Researcher: The target is a globin from Teredinibacter.

Target sequence: MNHSADFNDSFERNISNNYEMFFQAFYESFQAKSPEIKAVFQNTEKSRRHEMLEDSILMLMECSLNHAPSEHICRLAEFHRERGIPEAMYDVWLESLVETLYRLDAEFTAAEEEAWRAVLLPGISYMRQHAY

Starting nanobody: QVQLVESGGGLVRTGGSLRLSCAASGSFFGHGNRKWYRQAPGLQREWIATIRRRIKPKYASSVEGRFTGSRENEETVYLYLNNLEPEDTAVYYCEVDISLLGEEYWGQGTQVTVSS

In silico complex, binder last:
Amino acid sequence: MNHSADFNDSFERNISNNYEMFFQAFYESFQAKSPEIKAVFQNTEKSRRHEMLEDSILMLMECSLNHAPSEHICRLAEFHRERGIPEAMYDVWLESLVETLYRLDAEFTAAEEEAWRAVLLPGISYMRQHAY
Amino acid sequence: QVQLVESGGGLVRTGGSLRLSCAASGSFFGHGNRKWYRQAPGLQREWIATIRRRIKPKYASSVEGRFTGSRENEETVYLYLNNLEPEDTAVYYCEVDISLLGEEYWGQGTQVTVSS
């Protein structure tokens, strides 16, 4: 199954063409999941948070394209381990992203959801294993 | 590591145009936004443009309408400098900011000189 077209089409609609609104909605959803998540971002500027989410998606895409963790994913995993980031937070992050896609994009489909999960899960799995 | 090389600078008359390029190598896709800065003699470095992978570019008000950024491919972005003025004389730098890791990578810069 080639997930590239479904991922790219939905990425263009939601991030390339709707960057500010999409990332704002994502962080509202993600921070609402728990006080611990809200606390992580309370001292982070809005523009920096948006850049961090963009970086996260790009790094996970790289991991999927290369079928291997990158140097940057490895360093991020070590950072999370040192800060004691709970394993469940990766699941909450991914679900918040998918929820935001469904909420903001009337054209978003189950096939596109499957593509996003297929692209992002390999890097998330690496980080989960490294952190624990 | 990300390595950046700027080129395309030079001497140009007021009202002229130049195309700067920034080529990235090493790390995959330069994981942050590709940014342009400039530094005139005796002044602090000034942000002028951000060129994203698939998101609309942003520009400083001082260059908006005159400068245009575009991405040629995964490795190379351009900055088109139009209607240049002597105040645009500076070393122009390309930068990648990986905000998630707090990392910055800079090129060596390319000199743009605008004569009257």

Modeller: All structures and outcomes here are computed predictions, plausible but unverified by measurement.

Researcher: What does Ile98Met in the binder's CDR3 do?

Modeller: The starting design has no reliable placement on the target, so Ile98's partners are unknown. The variant is inferior by the score. Its placement is also uncertain, leaving the loss unexplained.

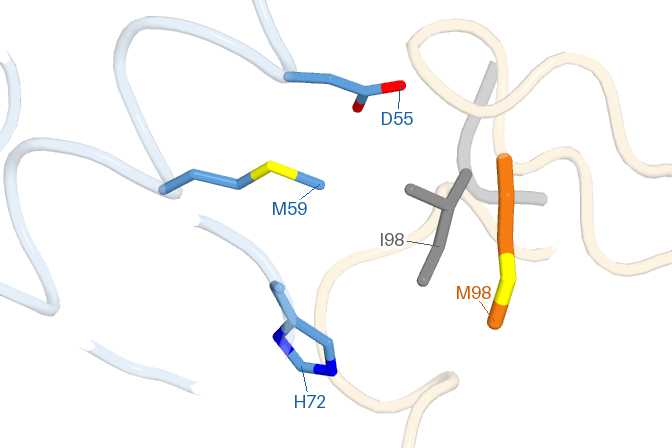
Binder Ile98Met, with the old side chain gray, the new one orange, and target Asp55, Met59 and His72 blue. Here and below, any dashes link polar atoms that lie close in one sampled model; the description keeps to bonds found in a majority of the models.

Researcher: And Arg52Ile in CDR2?

Modeller: Arg52 has no dependable contacts in the starting design. Trading its charge for a branched hydrocarbon is computed to be unfavorable, and no clear interface emerges to show why.

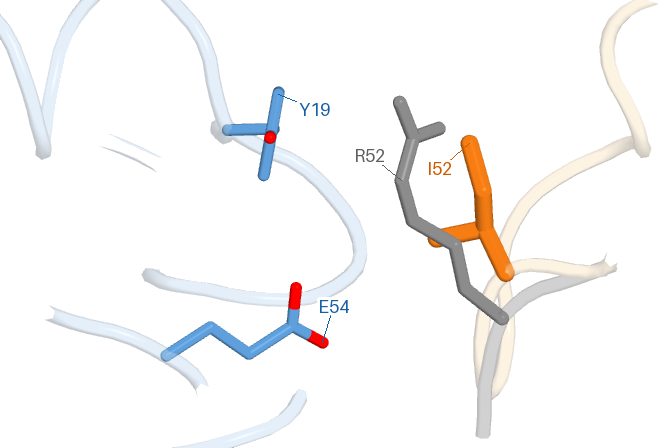
Binder Arg52Ile beside target Tyr19 and Glu54.

Researcher: Glu103Asp shortens a CDR3 side chain but keeps its charge. What happens?

Modeller: Glu103's partners are likewise unknown. The variant underperforms in silico, and its docking remains unresolved.

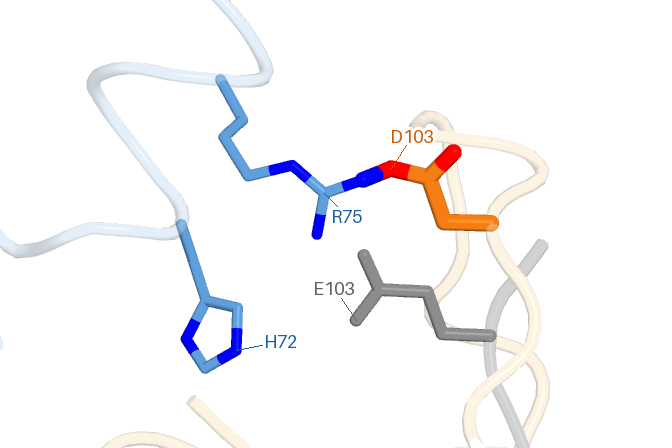
Binder Glu103Asp near target His72 and Arg75.

Researcher: What about Ser99Trp, also in CDR3?

Modeller: Ser99 cannot be placed reliably either. The large indole ring brings a predicted loss, with no trustworthy contacts to interpret.

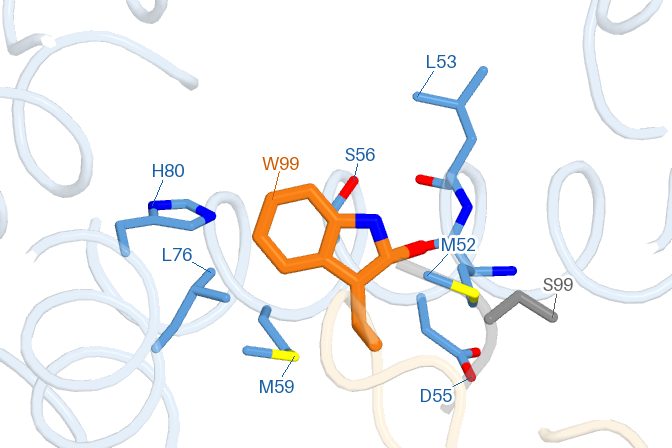
Binder Ser99Trp near target Met52, Asp55, Met59 and Leu76, with the old binder overlaid on the new pose.

Researcher: And a smaller aromatic there, Ser99Phe?

Modeller: Replacing the same unplaced serine is again predicted to be deleterious. Neither ring settles the docking, and the starting sequence remains the best design so far.

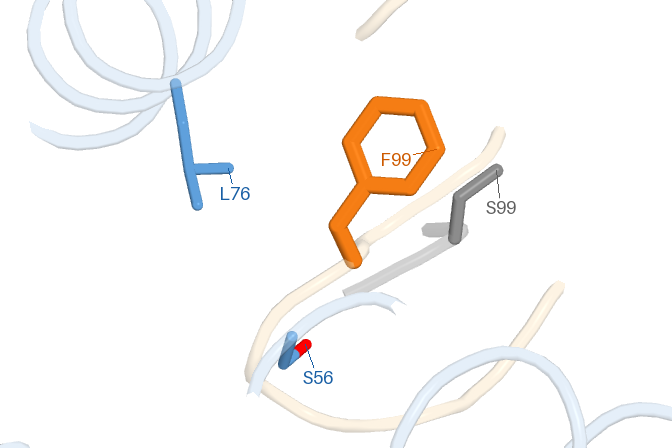
Binder Ser99Phe near target Ser56 and Leu76, with the old binder overlaid on the new pose.

Researcher: What comes of pairing Phe29Ser in CDR1 with Ser99Ala?

Modeller: Neither original residue has assignable contacts. The pair is a predicted gain and becomes the best design so far, now with a defined interface. Ala99 rests against target Arg48, Glu51 and Met52, and its backbone hydrogen-bonds to target Asp55. Binder Ser29 makes no consistent contact. A methyl group may let CDR3 lie close to this helical surface, but neither substitution can be credited alone.

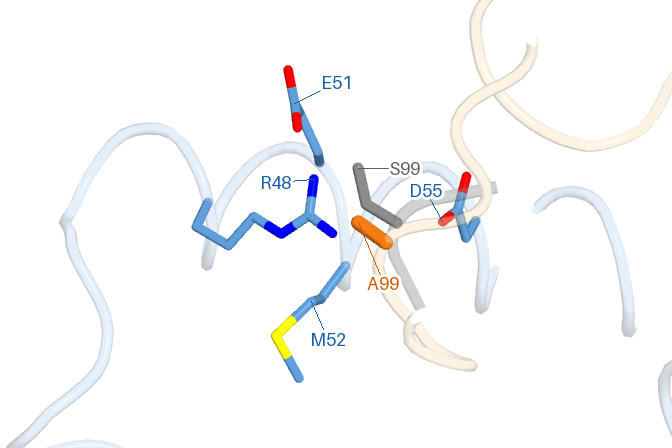
Binder Ser99Ala among target Arg48, Glu51, Met52 and Asp55.

Researcher: With both carried forward, how does Arg52Gly fare?

Modeller: Binder Arg52 now lies against target Tyr19 and Glu54, forming a salt bridge with the latter. The variant is inferior by the score and loses its defined placement. Glycine offers neither charge nor packing surface, which probably matters here.

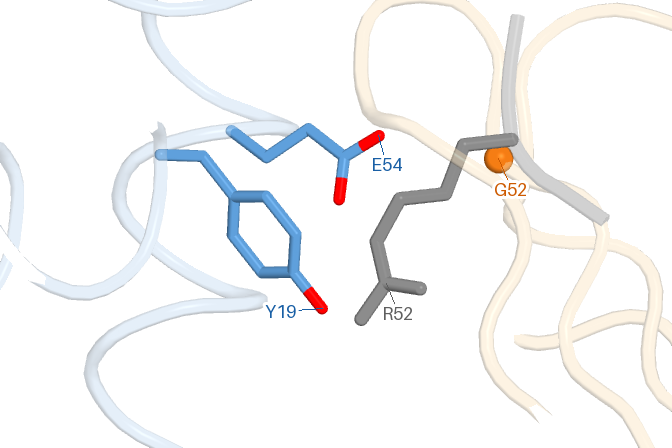
Binder Arg52Gly near target Tyr19 and Glu54, with the variant overlaid on the earlier pose.

Researcher: What about Arg54Asp in CDR2 with Leu100Val in CDR3?

Modeller: Binder Arg54 touches target Phe11 and Met61 and hydrogen-bonds to Asn8 and, through its backbone, Ser16. Binder Leu100 nestles among target Met52, Asp55, Ser56, Met59 and Leu76, with a backbone hydrogen bond to Asp55. The predicted loss is large, and the docking becomes uncertain. Charge reversal, valine's shorter reach, or both could be responsible.

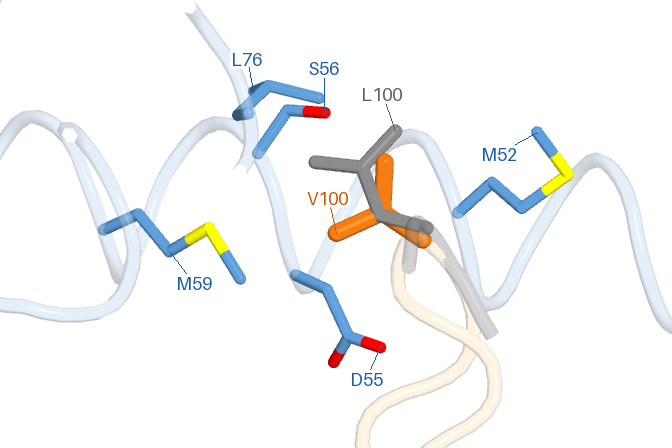
Binder Leu100Val among target Met52, Asp55, Ser56, Met59 and Leu76.

Researcher: And His31Tyr in CDR1 together with Ala99Tyr?

Modeller: His31 touches target Met59 and His72 and hydrogen-bonds to Glu62, while Ala99 sits against target Arg48, Glu51 and Met52. The pair underperforms in silico. Tyr31 keeps its predecessor's partners and adds target Asp55 and Leu58. Tyr99 keeps the packing but loses the backbone bond to target Asp55. Nearby binder residues gain contacts, but binder Asn33 loses its hydrogen bond to target Glu54, and binder Lys35 its salt bridge to target Glu51. The added bulk may displace useful polar pairings.

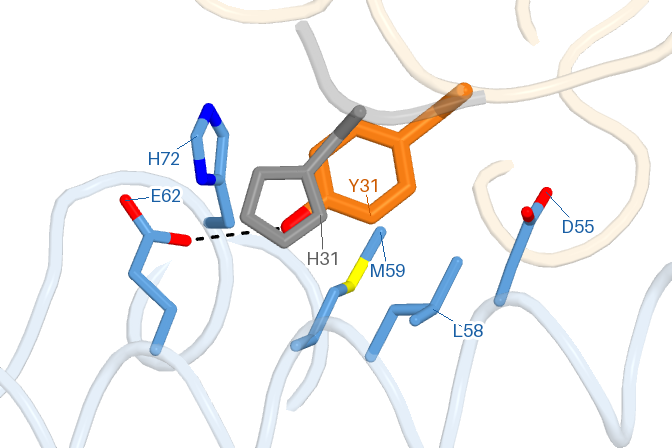
Binder His31Tyr among target Asp55, Leu58, Met59, Glu62 and His72.

Researcher: What do Arg52Ile and Arg54Lys do together in CDR2?

Modeller: The first arginine engages target Tyr19 and Glu54, the second target Asn8, Phe11, Ser16 and Met61. The variant is computed to be strongly unfavorable and cannot be placed reliably. Isoleucine cannot form a salt bridge, and lysine may not reproduce arginine's hydrogen bonding, but their effects cannot be separated.

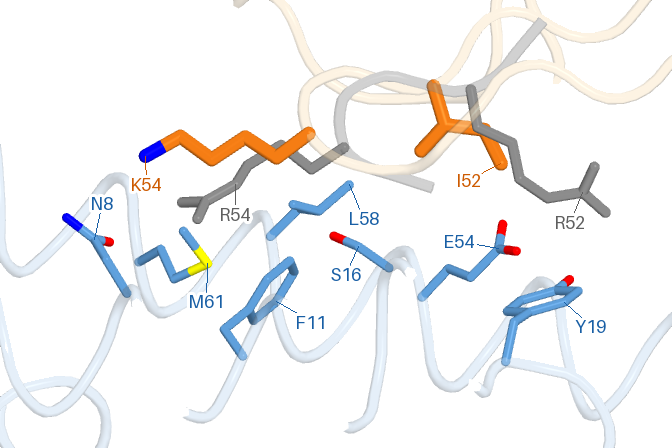
Binder Arg52Ile and Arg54Lys near target Asn8, Phe11, Tyr19 and Glu54.

Researcher: And Arg53Tyr with Lys58Leu in the same loop?

Modeller: Arg53 leans on target Leu58, and binder Lys58 forms a salt bridge with target Glu20. The variant is far inferior by the score, with no dependable docking. Removing positive charges may suit this acid-rich surface poorly, though either substitution could dominate.

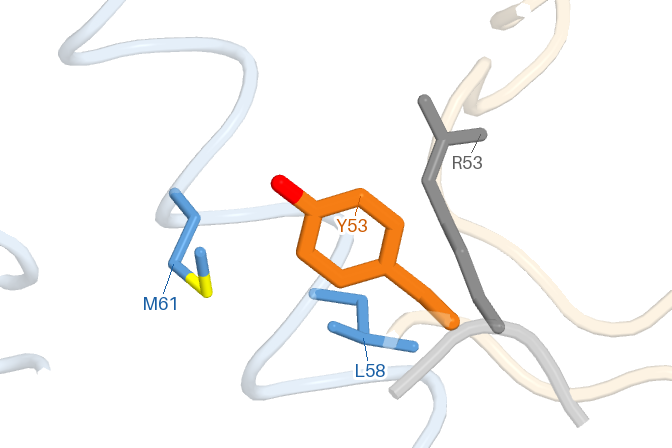
Binder Arg53Tyr beside target Leu58 and Met61.

Researcher: How about Ile55His in CDR2 with Gly102Gln in CDR3?

Modeller: Binder Ile55 fits against target Ile15, Tyr19, Phe23 and Glu54, while Gly102 only grazes target Arg48. The pair is predicted to be strongly deleterious and leaves the interface undefined. Polar histidine may fit that largely hydrophobic patch badly, but glutamine could also contribute.

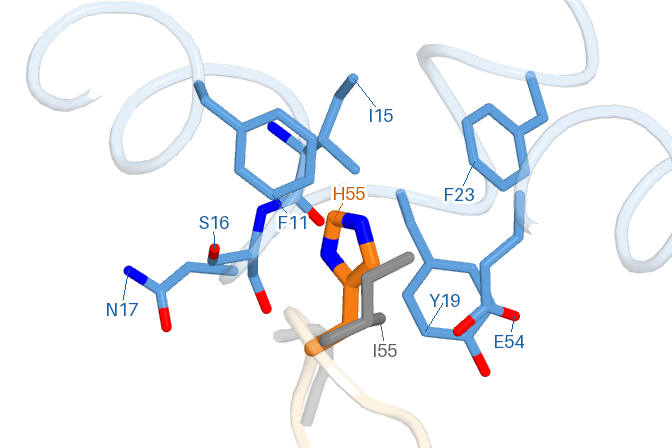
Binder Ile55His near target Ile15, Tyr19, Phe23 and Glu54, with the variant overlaid on the earlier pose.

Researcher: What happens with the acidic pair His31Glu and Gly102Asp?

Modeller: His31 contacts target Met59, Glu62 and His72, and Gly102 skims target Arg48. The result is predicted to be about neutral, so neither is kept. Asp102 gains a salt bridge to target Arg48. Glu31 touches and hydrogen-bonds to target His72 but sits near the target's negative Glu62. Attraction and repulsion may roughly cancel.

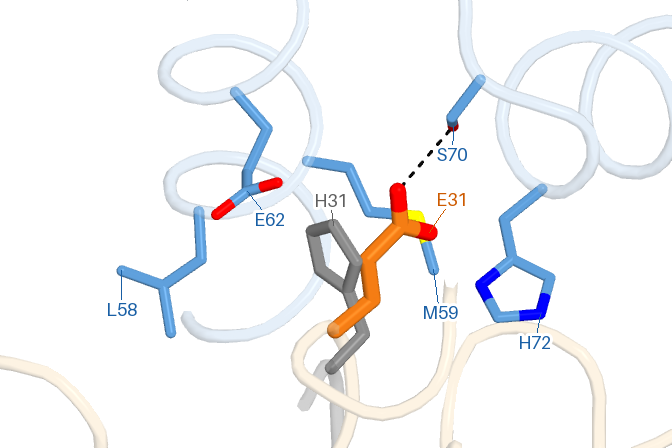
Binder His31Glu near target Met59, Glu62 and His72.

Researcher: And Gly32Asn in CDR1?

Modeller: Gly32 makes only glancing contact with target Asp55. The variant underperforms in silico, and its placement becomes doubtful. The loop may need glycine's small size or backbone freedom, though the contacts do not establish this.

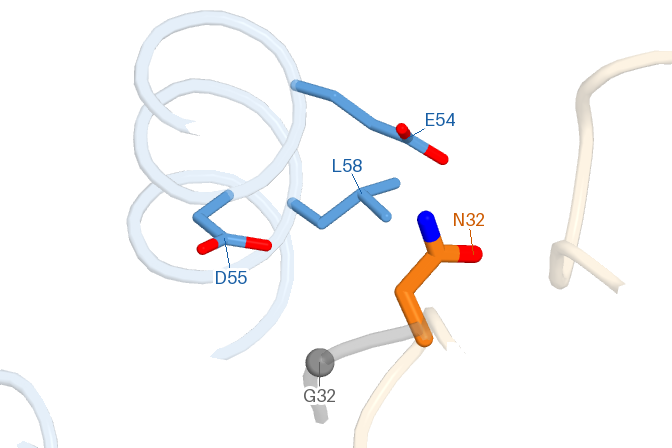
Binder Gly32Asn near target Glu54, Asp55 and Leu58, with the variant overlaid on the earlier pose.

Researcher: What about Asn33Arg, next to it?

Modeller: Asn33 hydrogen-bonds to target Glu54. The substitution is a large predicted gain and joins the best design so far. Arg33 lies against target Glu51 and forms salt bridges with Glu54 and Asp55, and binder Ser27 gains a hydrogen bond to target Glu71. A long, positive side chain appears to complement the acidic cluster. That seemingly outweighs the lost contacts of binder His31, Arg53 and Ile55 with target Glu62, Leu58 and Phe23, respectively.

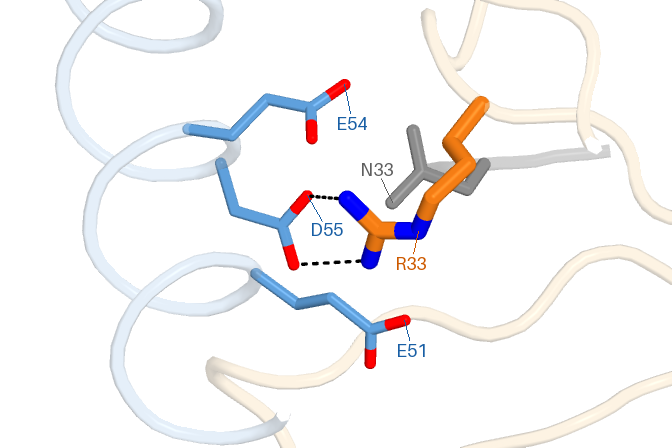
Binder Asn33Arg beside target Glu51, Glu54 and Asp55.

Researcher: On that background, how does Leu101Tyr in CDR3 fare?

Modeller: Leu101 rests on target Arg75 and Leu76. Tyrosine is computed to be unfavorable. It adds contacts with target Met59 and Phe79 and hydrogen bonds to the target backbone at His72 and Leu76, and CDR1 gains polar contacts too. However, binder Lys35 and Arg52 lose their salt bridges, and binder Lys56 its backbone bond to target Ser16. Accommodating the ring may shift the binder at a cost elsewhere.

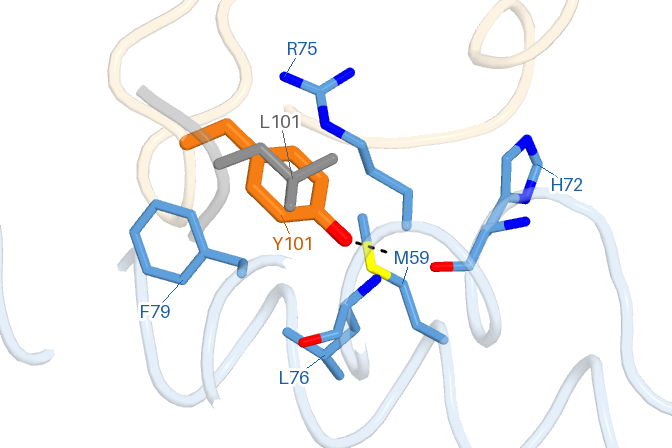
Binder Leu101Tyr among target Met59, His72, Arg75, Leu76 and Phe79.

Researcher: And Arg33Asp in CDR1?

Modeller: Arg33 engages target Glu51, Glu54 and Asp55. The variant is far inferior by the score. Asp33 puts negative charge beside those same acids, and repulsion likely outweighs binder His31's restored bond to target Glu62. The order of arginine, then asparagine, then aspartate suggests that charge governs this position.

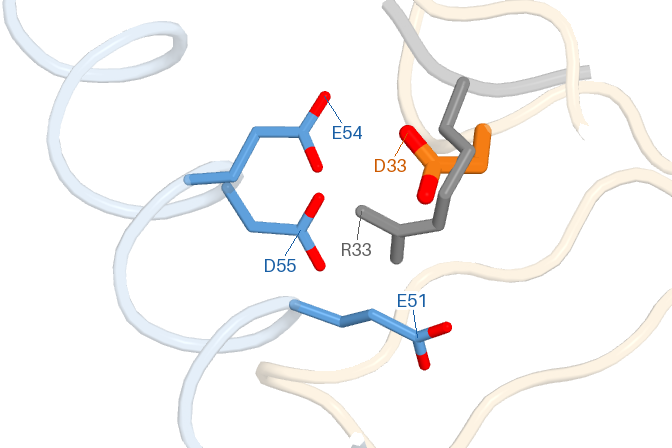
Binder Arg33Asp beside target Glu51, Glu54 and Asp55.

Researcher: What does Phe28Ile in CDR1 do?

Modeller: Phe28 lies against target His72. The variant performs about the same in silico and is not kept. Ile28 only brushes that histidine, while binder Arg33 gains packing against target Glu54. The aromatic contact seems dispensable.

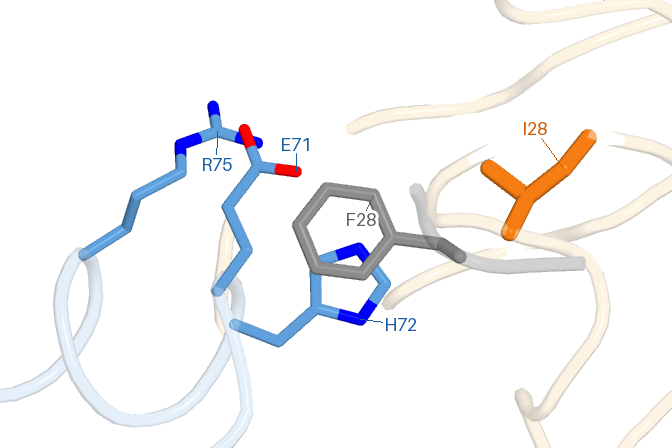
Binder Phe28Ile near target Glu71, His72 and Arg75.

Researcher: Which design is best overall?

Modeller: The one carrying Phe29Ser, Asn33Arg and Ser99Ala. It is far superior to the start by the score, and its interface is predicted with moderate confidence.

Final sequence: QVQLVESGGGLVRTGGSLRLSCAASGSFSGHGRRKWYRQAPGLQREWIATIRRRIKPKYASSVEGRFTGSRENEETVYLYLNNLEPEDTAVYYCEVDIALLGEEYWGQGTQVTVSS

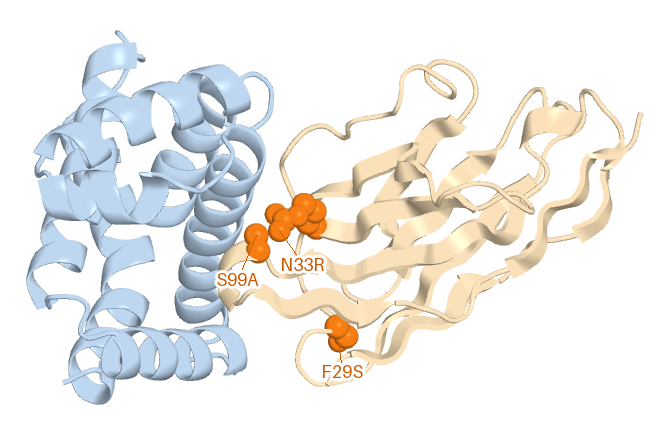
The final complex, with the target pale blue, the binder pale orange, and side chains differing from the start as orange spheres.

Researcher: What does this target want from a binder?

Modeller: The predictions favor positive side chains facing its acidic helices. The clearest case is binder Arg33 against target Glu54 and Asp55. Binder Lys35, Arg52 and Lys58 add salt bridges to target Glu51, Glu54 and Glu20, respectively. The matching is local, since binder Asp97 and Glu103 pair with target Arg48 and Arg75.

They also favor aliphatic side chains on the hydrophobic patches: binder Ile55 against target Phe11, Ile15 and Tyr19, binder Leu100 against target Met52, Met59 and Leu76, and binder Leu101 against target Arg75 and Leu76. Binder Arg54 supplies packing and hydrogen bonds around target Asn8, Phe11 and Ser16. Support for binder positions 54, 55, 58 and 100 is less direct, because they change only in pairs. Small residues appear to suit binder positions 32 and 99, close to target Asp55.

The predictions argue against aspartate at binder position 33, stripping positive charge from CDR2, aromatic rings at 99 and tyrosine at 101. Extra contacts from a larger side chain need not help when they cost salt bridges and backbone hydrogen bonds elsewhere.